User: Which surface of the target does this binder cover? The target is a Toprim domain-containing protein from a Candidatus Woesearchaeota archaeon, and the design is a 71-residue minibinder.

Target: MSRKPLREEPLDKLRQFFKHLKLASSDRAVLVEKPAIKRMLEARDVKNIFVLKEPIFELAEEIASKFKECIVLLDVDNRGEKLYKEVKVELERAGLHIDQRFRNFLYHIEAKTVDGLISYAEKYLSTALQKRNIDL

Starting binder: SEIAATERAIRRFSRELAPLDRRFNRIQDAPDAGSPEARRRMGRVSQLAFNVYKPILDLEDKLRRLRAAAQ

The predicted pose of the binder on its target:
């Protein structure tokens, strides 16, 4: 008889995702596609964020000069998978190990885009706060 | 030591994660990567992998705390 995991589980997974991402960012790079995503993650104390820019091989060499591992937070839709494949080749060529665990979470929670994940997280956290703050 | 035990546990889970990572790589490298079917296969692998990488993430956080305390 599952009394509480189903009601709390999506929110707990989101909290754990950002907690783990913040902590992992202390010793590995976090590659994102857009400056707006970088700003949103910085607001959550995520560190060592790089924004995708061409030529990708120069970015990969820059990251590899500072880190051994890279979290790649790119979209998982059709376009995002093609972009990820190109980025992965250059990162691995530069000697980086890719940490897939955070991008894999997008598949697990059925989010297609990083923007969508963050918006979903903000909605859940805002909704939870509204439910706790009784109207006066 | 608690550090060594934590490191051993991480290695054990990482060995379990390796074949799942290989499955991700195969799906991503296939000509139909990004298709609805490929995404379904990625989704199934992600459900299996979550039970393995989530404990690894927790253990890594524990290891960071243990190492900081030992400085």
């Amino acid at each position: 008889m599952s009394r509480k995991p189903l009601r709390e589980e999506p929110l707990d997974k989101l909290r754990q995702f950002f907690k783990h991402l913040k902590l992992a960012s202390s010793d590995r790079a976090v590659l994102v596609e857009k400056p707006a995503i970088k700003r949103m993650l910085e607001a959550r104390d995520v560190k060592n964020i790089f924004v995708l820019k061409e030529p990708i091989f120069e970015l990969a060499e820059e990251i590899a000069s500072k880190f051994k591992e890279c979290i790649v937070l790119l979209d998982v839709d059709n376009r995002g998978e093609k972009l990820y494949k190109e980025v992965k080749v250059e990162l691995e060529r530069a000697g980086l190990h890719i940490d897939q665990r955070f991008r894999n979470f997008l598949y697990h929670i059925e989010a297609k885009t990083v923007d969508g994940l963050i918006s979903y997280a903000e909605k859940y956290l805002s909704t939870a706060l509204q439910k706790r703050n009784i109207d006066l | 030591s608690e550090i060594a035990a934590t490191e051993r546990a991480i290695r054990r889970f990482s060995r379990e994660l390796a074949p799942l990572d290989r499955r991700f790589n195969r799906i991503q490298d296939a000509p139909d990567a990004g298709s609805p079917e490929a995404r379904r296969r990625m989704g199934r692998v992600s459900q299996l992998a979550f039970n393995v990488y989530k404990p690894i993430l927790d253990l890594e956080d524990k290891l960071r705390r243990l190492r900081a305390a030992a400085q």

Expert: Its two helices cover a mostly helical surface that includes target His20, Leu23 and the stretch from Arg101 to His108. The structures and binding changes here all come from computation, not laboratory measurement. Each round compares a substitution with the baseline, the best design so far.

User: What does N25D do to binding?

Expert: Nothing notable; predicted binding holds steady. Binder Asn25, in helix 1, hydrogen-bonds to target Lys88, while aspartate finds no lasting partner. That bond may matter little, or new contacts elsewhere may offset its loss. Asparagine stays.

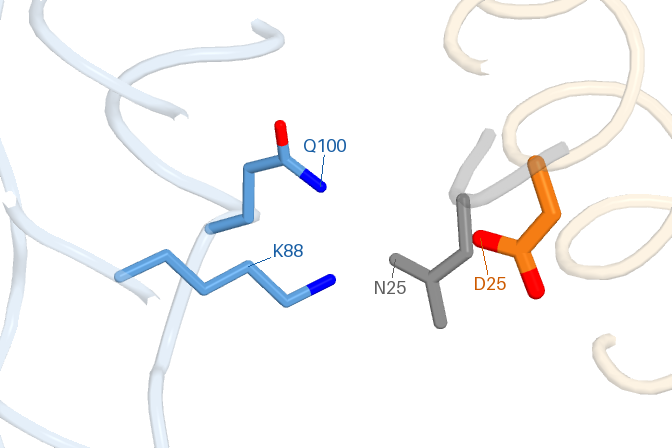
N25D beside target Lys88 and Gln100, with the old side chain gray, the new one orange and target residues blue. Dashes in these pictures mark polar contacts in a single prediction; the text counts only contacts that most of the models share.

User: Quick check on A38G: gain, loss, or wash?

Expert: A predicted loss, so alanine stays. Neither residue makes steady target contact from this helix 2 position, although binder Ser46 loses its hydrogen bond to the backbone of target His108. Glycine's flexibility may loosen the helix.

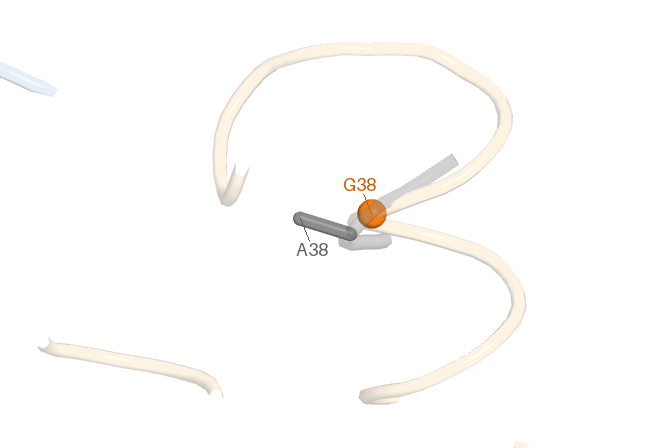
A38G, with the old binder laid onto the new pose and no target residue close enough to draw.

User: I'm thinking about D58Y. Is it worth it?

Expert: Probably not; binding is predicted to fall sharply. Binder Asp58, in helix 2, hydrogen-bonds to target His20, whereas tyrosine only grazes target Gln16 and His20. The large ring seems a poor substitute for a short hydrogen-bond acceptor.

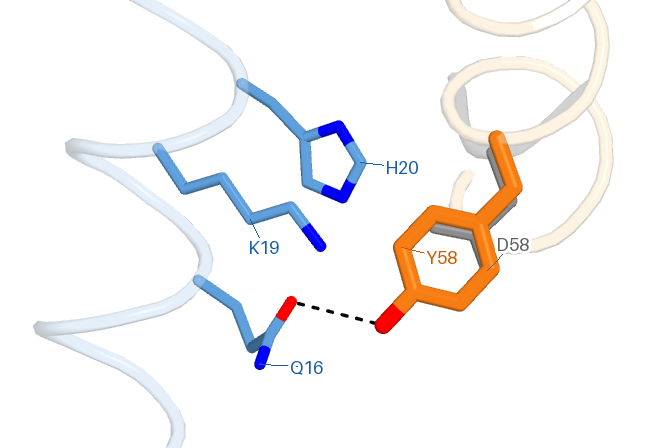
D58Y with target Gln16, Lys19 and His20.

User: Does the M42K variant bind more tightly than the baseline?

Expert: No, about as tightly in the prediction. Binder Met42, in helix 2, rests against target Tyr107. Lysine keeps that contact, hydrogen-bonds to the tyrosine and forms a salt bridge with target Glu81. Binder Ser46 and Asp61 lose hydrogen bonds, perhaps cancelling the benefit. Methionine stays.

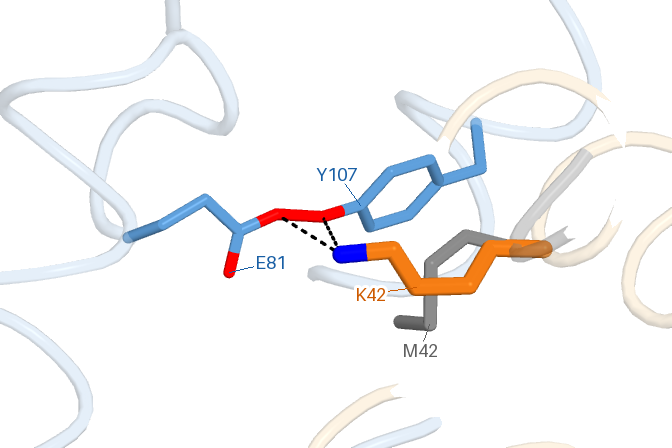
M42K with target Glu81 and Tyr107.

User: Assume D21E is introduced. Is binding predicted to drop?

Expert: No, it's predicted to stay level. Binder Asp21, in helix 1, only brushes target Gln100, and the longer glutamate has no steady contact, so there seems little to lose. The baseline is unchanged.

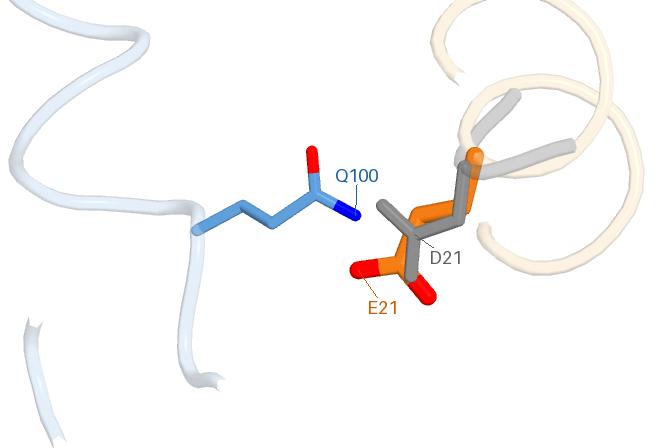
D21E near target Gln100.

User: What does L57F do to binding?

Expert: Very little, by the prediction. Both side chains sit against target His20, Arg101 and Phe102 from helix 2. Elsewhere, hydrogen bonds to target His20 disappear and others form to target His108. The site appears to accept a larger hydrophobic group without rewarding it, so leucine stays.

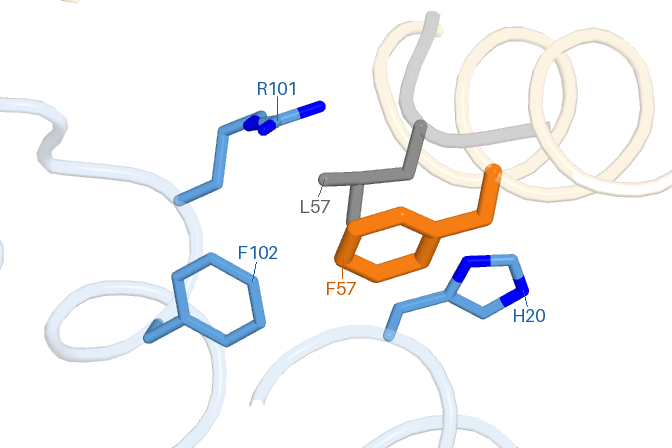
L57F with target His20, Arg101 and Phe102.

User: And F50L: gain, loss, or wash?

Expert: A large predicted loss. Binder Phe50, in the middle of helix 2, lies against target Lys13, Phe105 and His108, and leucine reaches only His108. The broad aromatic ring probably fills space that leucine cannot, and new contacts from its neighbours don't make up for it.

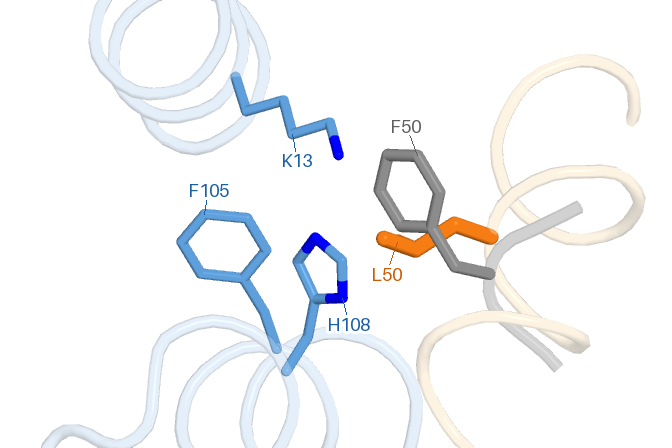
F50L with target Lys13, Phe105 and His108.

User: Would S46N be worth making?

Expert: Probably not; a steep fall in binding is predicted. Binder Ser46, in helix 2, tucks against target Tyr107 and His108 and hydrogen-bonds to the latter's backbone. The variant can't be placed reliably on the target, so its contacts are unknown. Asparagine may simply be too large here.

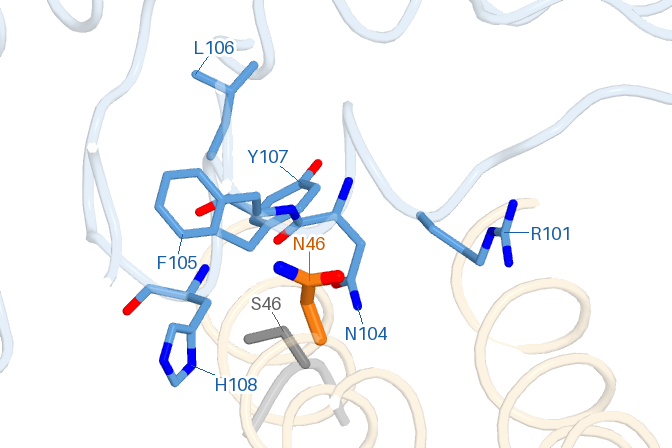
S46N laid onto the earlier design's pose, with target Arg101 and Asn104 through His108.

User: Does the R39H variant bind more tightly than the baseline?

Expert: Yes, it's predicted to bind more tightly. Binder Arg39, early in helix 2, hydrogen-bonds to the backbone of target Val76 but puts its positive charge beside target Lys112. Histidine, mostly neutral, nestles against target Val76, Tyr107 and Lys112, and binder Gln47 gains hydrogen bonds to target His108. Relief of charge repulsion is a plausible reason. R39H is carried forward as the new baseline.

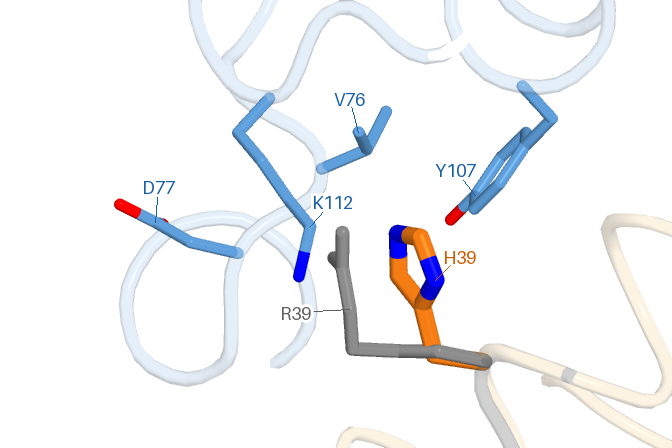
R39H with target Val76, Asp77, Tyr107 and Lys112.

User: Suppose F24L goes in. Is binding predicted to drop?

Expert: Yes, it's predicted to drop. Binder Phe24, in helix 1, presses on target Asn104, while leucine only skims target Gln100 and Asn104. Binder Ser46 also loses its hold on target His108. Leucine probably lacks the ring's reach.

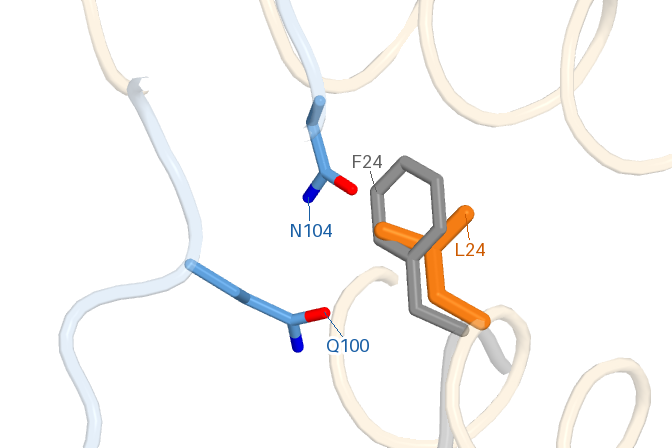
F24L with target Gln100 and Asn104.

User: What does F24M do to binding?

Expert: It weakens predicted binding. Methionine also makes only glancing contact with target Gln100 and Asn104, even though binder Tyr53 now engages that asparagine. Together, the two substitutions suggest that the ring's shape matters beyond its hydrophobicity. Phenylalanine stays.

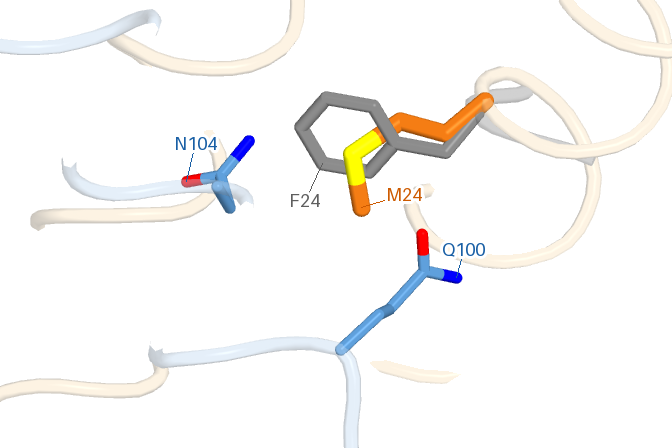
F24M with target Gln100 and Asn104.

User: Quick check on Q28D: gain, loss, or wash?

Expert: A predicted wash, so glutamine stays. Binder Gln28, in helix 1, leans on target Tyr84. Aspartate does too, but brings a negative charge near target Glu81. New packing of binder Phe24 against target Gln100 and Tyr107 may balance that repulsion.

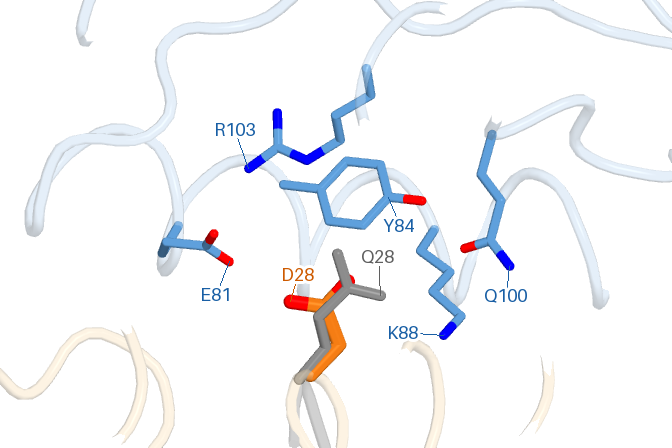
Q28D with target Glu81, Tyr84, Lys88, Gln100 and Arg103.

User: I'm thinking about F50L on the current baseline. Worth it?

Expert: Probably not; binding is predicted to fall, though less steeply than before. Leucine now keeps contact with target Phe105 and His108 but still misses Lys13, and binder Leu17, Asn25 and Ser46 each lose a contact. The aromatic ring is favored on both baselines.

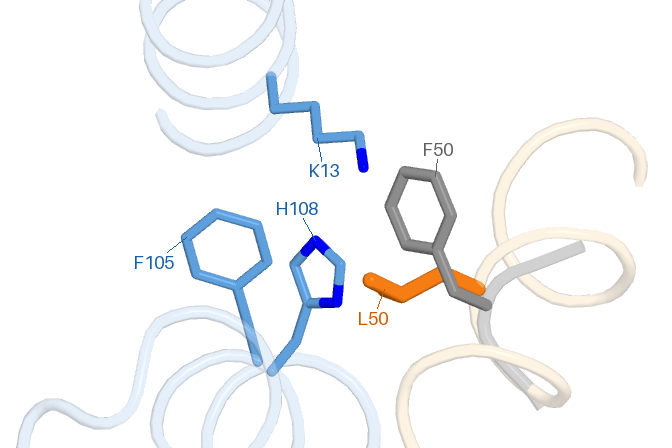
F50L in the R39H binder, with target Lys13, Phe105 and His108.

User: Does the R64W variant bind more tightly than the baseline?

Expert: No, far less tightly in the prediction. Binder Arg64, late in helix 2, forms a salt bridge with target Asp27, touches target Leu23 and Ala24, and hydrogen-bonds to the Leu23 backbone. Tryptophan keeps only the packing against Leu23. Arginine's polar bonds apparently outweigh the like charge of nearby target Arg28.

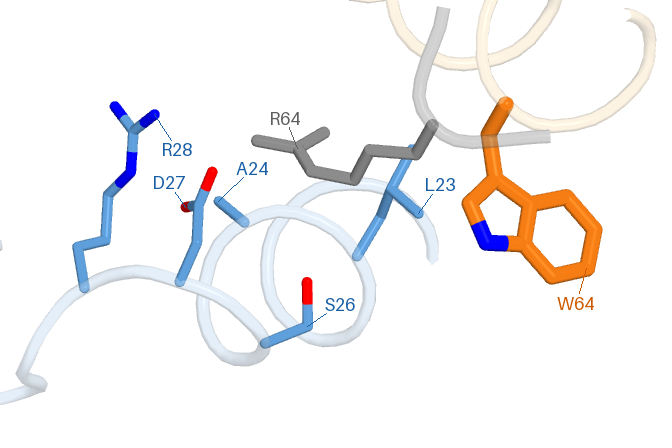
R64W with target Leu23, Ala24, Ser26, Asp27 and Arg28.

User: Assume Q28R is introduced. Is binding predicted to drop?

Expert: No, it's predicted to rise. Binder position 28 trades its contact with target Tyr84 for a hydrogen bond to target Gln100, and the binder shifts on the surface. Binder Asp21 gains a salt bridge with target Arg101, binder Phe24 reaches target Tyr107, and binder His39 now hydrogen-bonds to target Lys112. Binder Asp21 and Asn25 give up their earlier hydrogen bonds. The gain may owe more to this overall rearrangement than to any one bond. The baseline becomes R39H+Q28R.

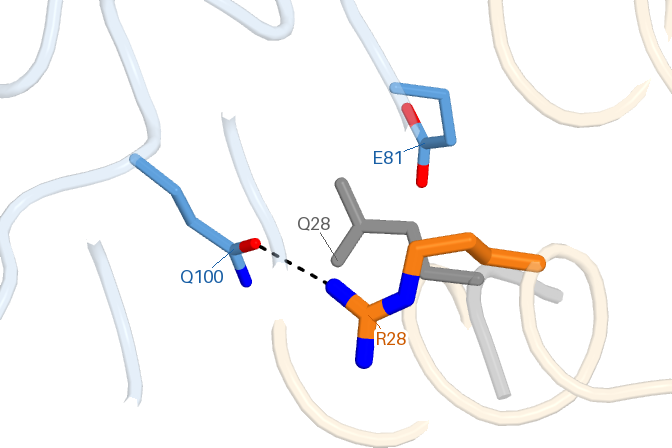
Q28R with target Glu81 and Gln100, the old binder laid onto the new pose.

User: What does the reversal, H39R, do to binding?

Expert: Nothing notable is predicted, and histidine stays. Arginine keeps the contact with target Tyr107 and swaps the hydrogen bond to target Lys112 for one to the backbone of target Val76. Its charge no longer sits close to that lysine, which may explain why histidine's earlier advantage disappears.

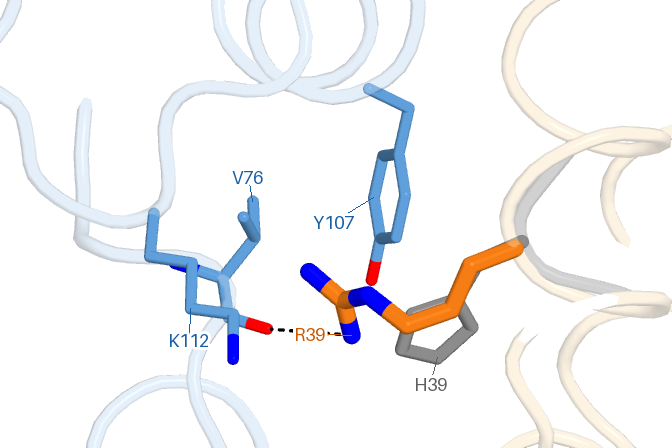
H39R with target Val76, Tyr107 and Lys112.

User: Is Q47L a gain, a loss, or a wash?

Expert: A wash, as computed. Binder Gln47, in helix 2, lies against target His108, and leucine does the same. A polar tip seems unnecessary in this pose. Glutamine stays.

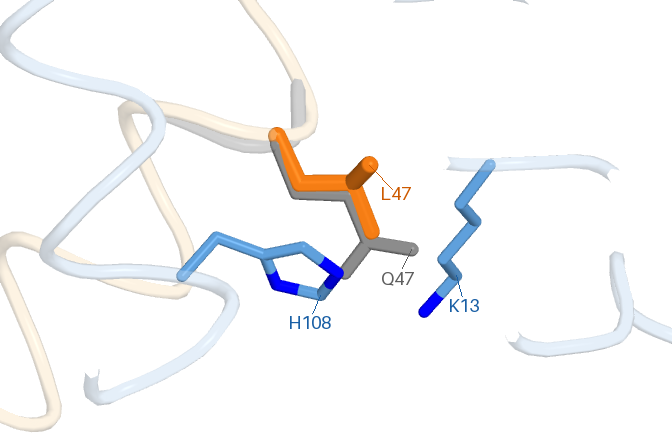
Q47L with target Lys13 and His108.

User: How about M42K on this baseline? Worth it?

Expert: Probably not; a large drop in binding is predicted. Binder Met42 rests on target Tyr107, but lysine now finds no stable partner, and binder His39 and Arg64 lose hydrogen bonds. The earlier salt bridge to target Glu81 is absent, so the shifted pose may leave lysine nothing to compensate with. Methionine stays.

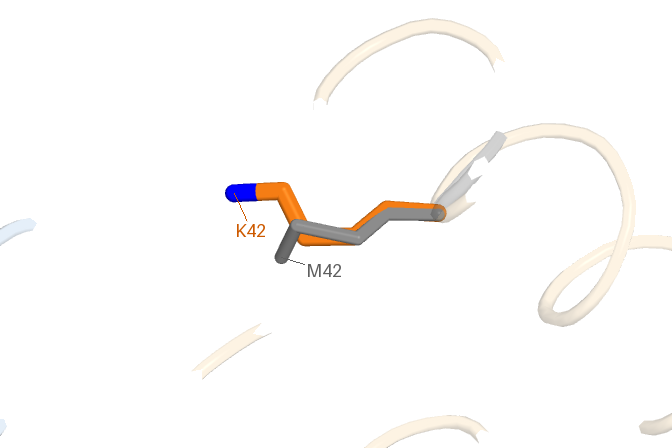
M42K, with the old binder laid onto the new pose and no target residue near enough to draw.

User: Which design is best overall?

Expert: R39H+Q28R, which has a confidently modelled interface and is predicted to bind far better than the starting design.

Final binder: SEIAATERAIRRFSRELAPLDRRFNRIRDAPDAGSPEAHRRMGRVSQLAFNVYKPILDLEDKLRRLRAAAQ

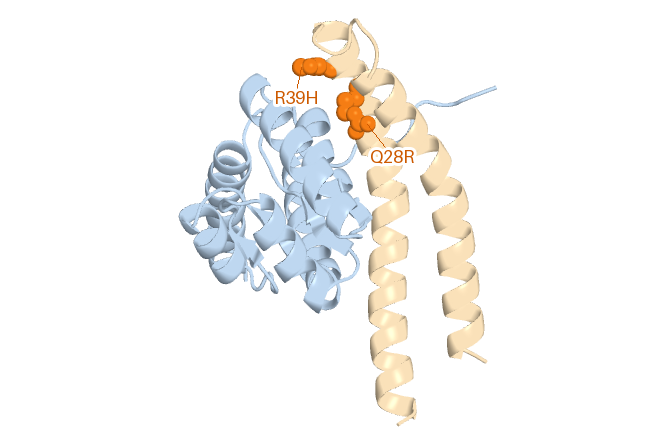
The whole final complex, with the target pale blue, the binder pale orange and the R39H+Q28R side chains as orange spheres.

User: So what does this target want from a binder?

Expert: The predictions favor a closely fitted, largely hydrophobic centre. In the final design, binder Phe24 lies on target Asn104 and Tyr107, and binder Phe50 on target Phe17, Phe102 and Phe105; both do better than the non-aromatic replacements tried. Binder position 46 favors the small serine, 57 accepts leucine or phenylalanine, and methionine is the safer choice at 42.

Around that centre, they favor matched polar partners: binder Asp58 for target Lys19 and His20, binder Arg64 for target Asp27, and binder Arg28 for target Gln100. Histidine suits binder position 39, though arginine does as well in the final pose, and 47 takes glutamine or leucine.

They disfavor glycine at binder position 38, asparagine at 46, and bulky aromatics in place of the charges at 58 and 64. They also warn against assuming that a tolerated charge stays tolerated: lysine at 42 has little predicted effect in the starting design but is costly once the binder shifts.